# Reading a minibinder's interface with an archaeal Brix domain protein

The target is a probable Brix domain-containing ribosomal biogenesis protein from Archaeoglobaceae. The binding site spans helices, strands and loops, with a patch of leucines, a neighboring stretch of other nonpolar side chains, and several charged residues.

Target sequence: MILTTSRDPSRRTRRFAKVLARFMNWRYVQRGKMSLEDLFSNLTENLVMITEIKANPAFLKVYDRSGKELLSLRINVGEIKKVKMNDDFVVFVGDPPFDPLLLGAMPKGKAAEKFVRKVETKKIVKVHDNVLDFLYDGKPVLRIKVLGVRYGGEANGGRRRS

Starting sequence of the 82-residue minibinder: MTPEEIFEDIKNQFSAIYFELYVYKKFKEPVSEKDAKRLLKDFEKTKKKFAEAEHLFTKKQRKELESLQSHVEELMFKLIGV

Here is the predicted structure of the unmutated complex.
Amino acid sequence: MILTTSRDPSRRTRRFAKVLARFMNWRYVQRGKMSLEDLFSNLTENLVMITEIKANPAFLKVYDRSGKELLSLRINVGEIKKVKMNDDFVVFVGDPPFDPLLLGAMPKGKAAEKFVRKVETKKIVKVHDNVLDFLYDGKPVLRIKVLGVRYGGEANGGRRRS
Amino acid sequence: MTPEEIFEDIKNQFSAIYFELYVYKKFKEPVSEKDAKRLLKDFEKTKKKFAEAEHLFTKKQRKELESLQSHVEELMFKLIGV
Repeated sequence: MILTTSRDPSRRTRRFAKVLARFMNWRYVQRGKMSLEDLFSNLTENLVMITEIKANPAFLKVYDRSGKELLSLRINVGEIKKVKMNDDFVVFVGDPPFDPLLLGAMPKGKAAEKFVRKVETKKIVKVHDNVLDFLYDGKPVLRIKVLGVRYGGEANGGRRRS
Repeated sequence: MTPEEIFEDIKNQFSAIYFELYVYKKFKEPVSEKDAKRLLKDFEKTKKKFAEAEHLFTKKQRKELESLQSHVEELMFKLIGV
């Protein structure tokens, strides 16, 4: 998956986006001056976009390559710590309000739970009361509160429909 | 089965297919021709089950399953080429 931001992101949003991409094993792409049309015309995989309200990260949206919105999370971002991380796979522990596979993580299910018990990872997302605590080697990296979940919404390519 | 039980069953079937593909991707292991054929067959069956039952679901439930299906399709295309 590729992660980018809205245009002219705050320092906090850029820091969040970079740390989140590193944790999730996503490729961070600086938005720069790219239009949505330029961005989507060059996609080779699903896109995650972080957008802002009042210079704070407020939405995490997932798009397919055609610009169709697959997932929209309304978020409040708390702690952000820059930590050097490896490429371990990401496991969600608890009851997330969405399936982790929608973020390219290990999905929910008994087979995945059994697998995690046998194969250790340093990248754990602990879920409690719709709060996502991102832990690397047991140390906090990110905190995200999920305020809302929506599947399929308006296309953020603006005017492309497929 | 109730509509909610059918919804969860289809969701679990998509997630199980995705999990197997995810393990192949993470460990950079090739998918055998036998496993590729089985995974494609399982995915087609799950898609058919979704299409047959979708009238029982809310708009939100249908869009959730469509998003799950899209993620499975993308990962399947990346690893198997279909």

In the starting model, binder helix 1 laid Y18, F19 and Y22 across a surface that included target M106, P107 and F115. Binder helix 3 ran past target Y151 and over the leucine patch of L70, L101 and L102.

All structures here were predicted, and the binding outcomes were computed from them, not measured. Each design was compared with the parent sequence, meaning the best one up to that point.

## Aromatic residues on helices 1 and 3

With H71I, the binder was predicted to hold the target far less tightly. Binder H71 had rested against target M1, L101 and L102 and hydrogen-bonded to the backbone of those leucines. Isoleucine's side chain cannot make such bonds, which may have mattered in this sequence, but the design gave no reliable bound structure in which to check.

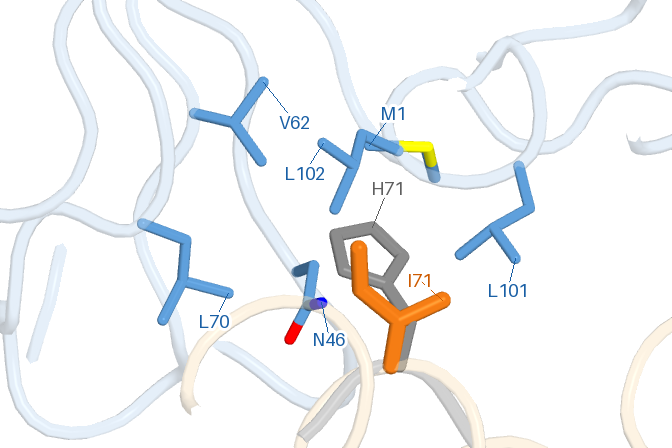
H71I overlaid on the parent's pose near target M1, L70, L101 and L102, with the old side chain gray, the new one orange and target residues blue. In every panel, a dashed line is a polar contact in that particular model; only those that persist from model to model count as bonds in the text.

Computed binding after F19L/E74Q was much worse than that of the parent sequence. Binder F19 had nestled among target M106, P107, A111, A112 and F115, while binder E74 lay against target E45 and N46. Leucine may have filled the ring's space poorly, but the binder could not be placed with confidence, and either mutation could have been responsible.

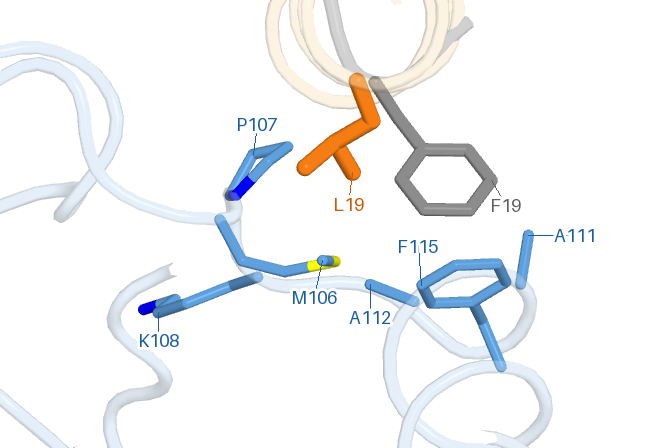
F19L overlaid on the parent's pose, among target M106, P107, A111, A112 and F115.

Under F19Y/Y22T, predicted affinity fell sharply. The pair added a hydroxyl to the nonpolar surroundings of binder position 19 and removed the ring at 22, which had covered target F89, A105 and M106. Burying a polar group and giving up a broad contact could both be costly, although no dependable complex emerged to show either effect.

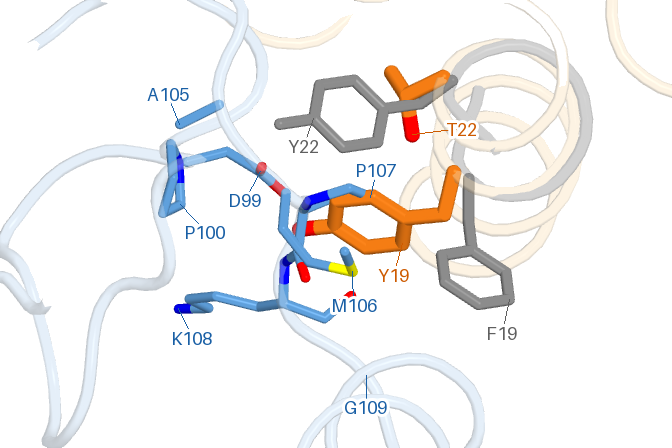
F19Y/Y22T superimposed on the parent's pose, with target A105, M106, P107 and K108.

## Around target F89 and Y151

K26M/S67I made a much worse binder in the prediction. At binder position 26, methionine kept lysine's contact with target F89 and reached F115, but lost the contact with D88 and a hydrogen bond to the D87 backbone. At binder position 67, isoleucine gave up serine's hydrogen bond to the target L70 backbone, still touching that residue while extending to L102 and Y151.

New hydrogen bonds formed elsewhere, but binder E74 also came close to the like-charged target E45. That repulsion or crowding at 67 might explain the loss, though the two mutations were not tested separately.

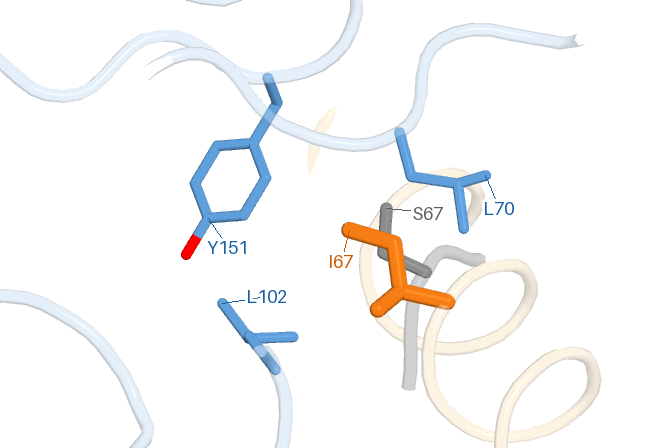
S67I beside target L70, L102 and Y151.

Modelled binding strength for Y22F was higher than for the parent sequence. Without its hydroxyl, the ring kept its contacts with target F89, A105 and M106 and also met P107. This largely nonpolar surface probably suited phenylalanine better, even though binder K26 lost its hold on target D87 and D88. Y22F was carried forward.

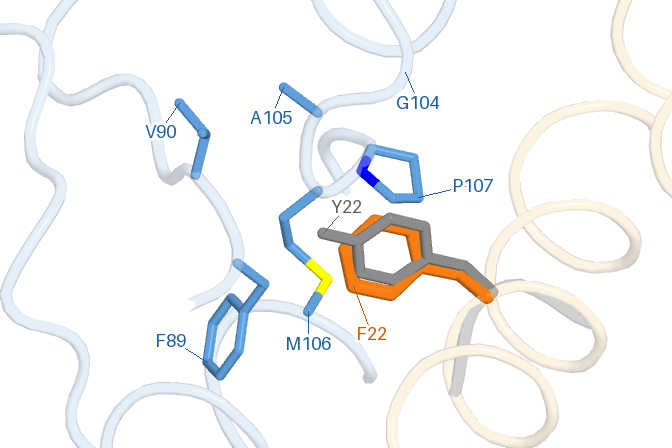
Y22F with target F89, A105, M106 and P107.

With K63R, the binder was expected to bind far more weakly. Binder K63 had leaned on target Y151, and the arginine version had no trustworthy placement on the target. Arginine keeps the positive charge in a broader, flatter group, and the contacts did not explain why so conservative a swap cost so much.

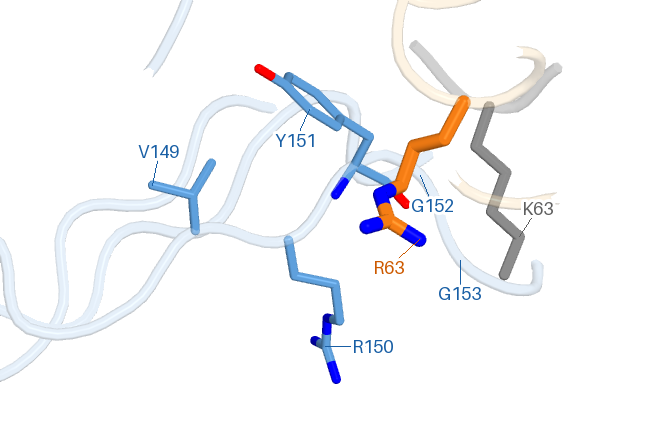
K63R overlaid on the parent's pose, near target R150, Y151 and G152.

## The leucine patch and its borders

Predicted binding after S67A/H71I was better than that of the parent sequence. Binder A67 stayed against target L70, while binder I71 left target M1, kept L101 and L102, and gained L70. Both positions lost their hydrogen bonds to the target backbone, suggesting that a good nonpolar fit on the leucines could make up for them.

H71I had fared badly alone, so its effect apparently depended on S67A, the inherited Y22F, or both. The pair joined Y22F in the parent sequence.

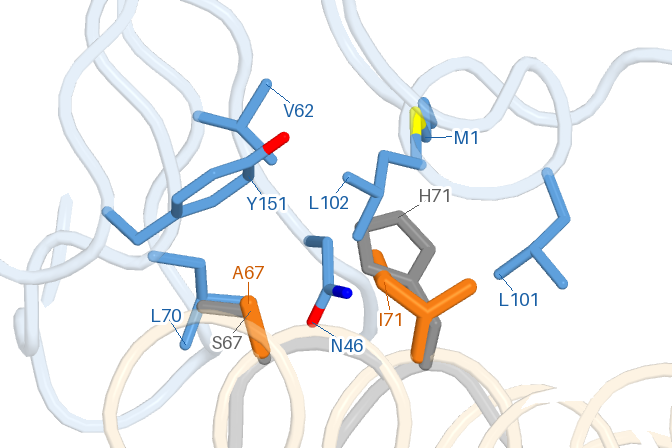
S67A/H71I with target M1, L70, L101 and L102.

Under S15A/E64R, computed affinity dropped steeply. Binder position 15 only grazed the target as either serine or alanine. Binder R64 kept glutamate's contact with target Y151 and added a salt bridge to D99. Despite other gains, helix 1 lost contacts between binder Y18 and target P107, binder F22 and target A105, and binder F27 and target F115. That loosening may have outweighed the salt bridge, but it could not be pinned on either mutation.

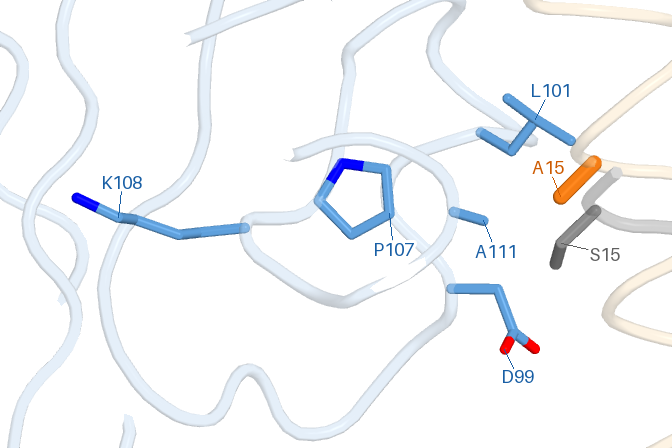
S15A near target D99, L101, P107, K108 and A111.

S15T gave a weaker predicted binder. Serine had only skimmed target D99, L101, P107 and K108, whereas threonine, with its extra methyl group, settled against L101 and P107. Closer packing usually looks helpful, so the contacts left this decline unexplained.

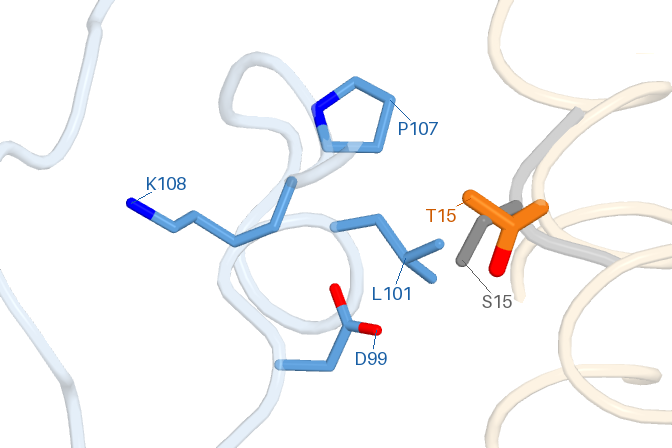
S15T beside target D99, L101, P107 and K108.

Expected binding strength for I71L was far lower than for the parent sequence. Binder I71 had bridged target L70, L101 and L102, and the leucine design yielded no convincing complex. The two side chains are equally large and similarly greasy, but isoleucine branches closer to the backbone, so shape probably mattered here.

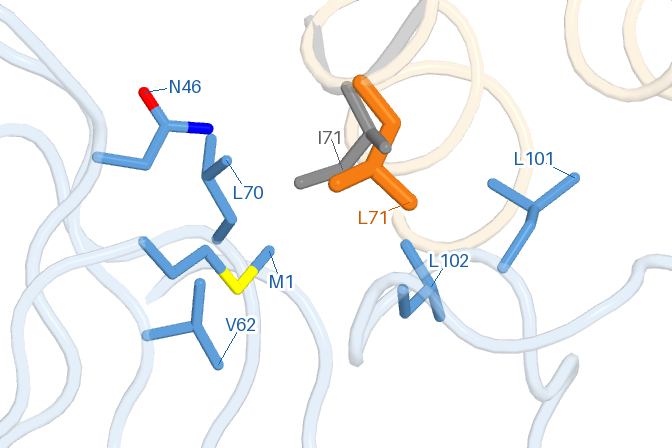
I71L superimposed on the parent's pose, with target V62, L70, L101 and L102.

With L68I, the binder was predicted to grip the target more tightly. Binder L68 had touched target D99, L101 and L102, while isoleucine touched only the leucines. Farther along the helix, binder F77 eased away from target R65. Keeping a nonpolar side chain on the leucines and off the charged aspartate may have given a cleaner match. L68I became part of the parent sequence.

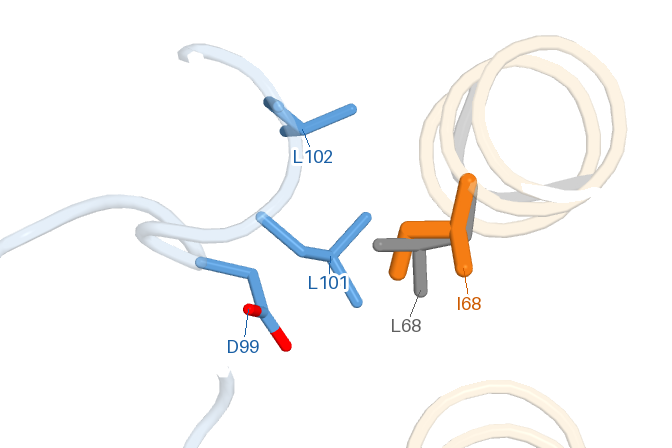
L68I with target D99, L101 and L102.

## Helix 1 against target P107

Modelled binding after Y18H/F19N was far worse than that of the parent sequence. Binder Y18 had covered target L101 and P107, next to binder F19 in its niche between target M106, P107, A111, A112 and F115. Smaller, more polar side chains plausibly removed much of this packing. The bound arrangement was too uncertain to interpret, and each mutation's share remained unknown.

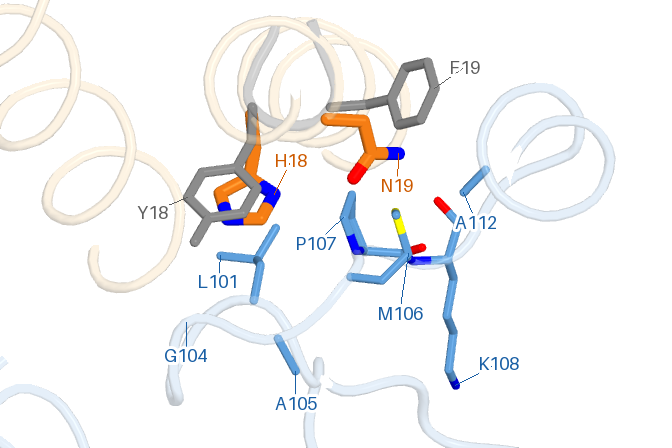
Y18H/F19N overlaid on the parent's pose, near target L101, M106, P107 and A112.

## Along helix 3

Under A67L, predicted affinity went down a long way. Alanine had touched only target L70, while leucine also reached target L71, L102 and Y151. Meanwhile, binder S70 and I71 both lost contact with target L70. The larger side chain seemed to prop its neighbors off the surface, a reading consistent with the earlier design containing S67I.

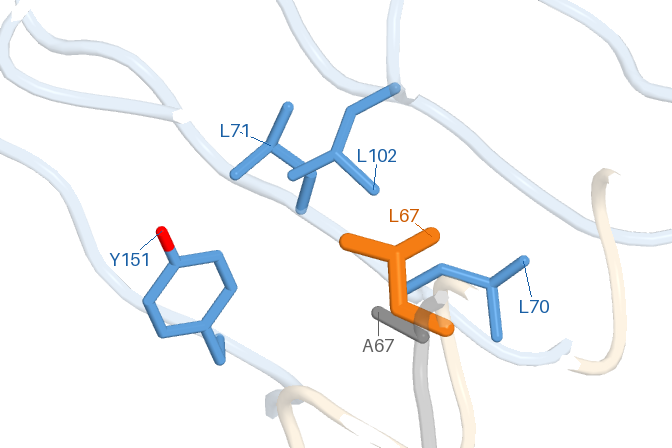
A67L among target L70, L71, L102 and Y151.

E64F/I71W produced a much poorer binder in the computation, and one that sat differently on the target. Binder position 64 moved from target Y151 to F89, A105, M106 and F115, the surface helix 1 had occupied. Binder W71 left target L70 and L102 to lie against D99, L101, P107 and K108, with a hydrogen bond to D99. The original arrangement may have had no room for one or both rings.

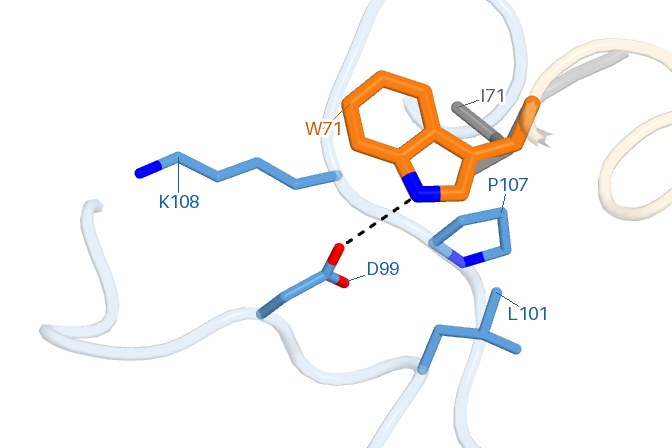
I71W with the parent binder overlaid on the new pose, near target D99, L101, P107 and K108.

Predicted binding strength for F77K was about level with the parent sequence. Binder F77 had only brushed target R65, and lysine put a positive charge near that arginine. A flexible side chain at the rim may tolerate such a neighbor because water screens the charges. The mutation was not kept.

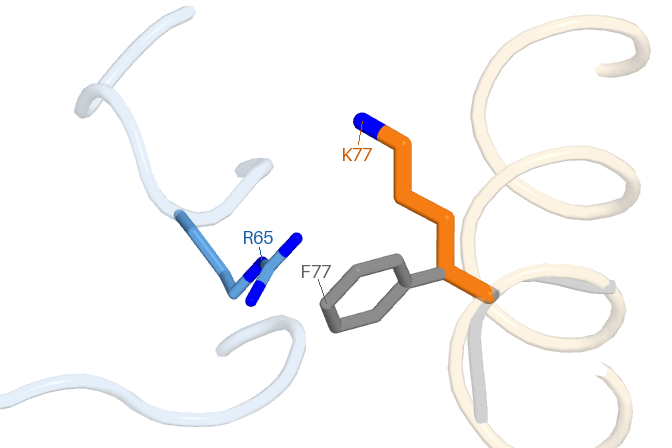
F77K next to target R65.

## The whole interface

The best design overall carried Y22F/S67A/L68I/H71I. It was predicted to bind far better than the starting sequence, and its interface was modelled with confidence.

Final sequence: MTPEEIFEDIKNQFSAIYFELFVYKKFKEPVSEKDAKRLLKDFEKTKKKFAEAEHLFTKKQRKELEAIQSIVEELMFKLIGV

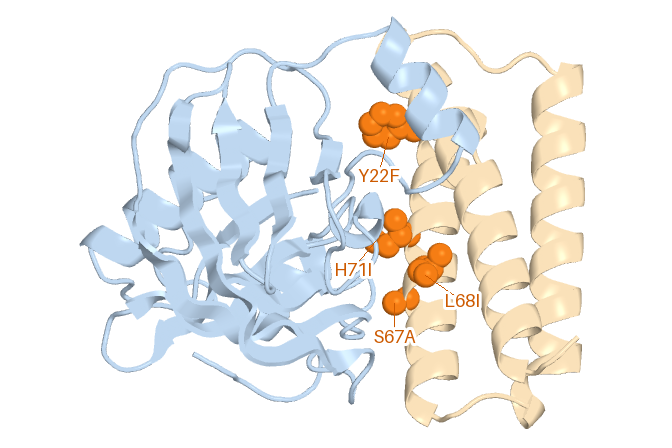
The final complex, with the target pale blue, the binder pale orange and the side chains that differ from the start shown as orange spheres.

On binder helix 1, the predictions favored an aromatic face: Y18 on target L101 and P107, F19 among target M106, A111, A112 and F115, and phenylalanine over tyrosine at 22, against target F89. Designs that replaced F19 all did badly, though each included a second mutation. At binder position 15, serine was preferred to threonine.

On helix 3, they favored a close nonpolar fit to target L70, L101 and L102, with isoleucine at binder position 68 and a small alanine at 67 paired with isoleucine at 71. Around that core, binder K63 and E64 stayed on target Y151. Binder E66 and E74 formed salt bridges with target K68 and R65, respectively, although their value was never isolated.

The predictions argued against bulky residues at binder position 67, leucine at 71, arginine at 63, and trading the helix 1 rings for small or polar side chains. Extra contact at one position was a poor guide, especially when neighboring residues lost their grip on the target.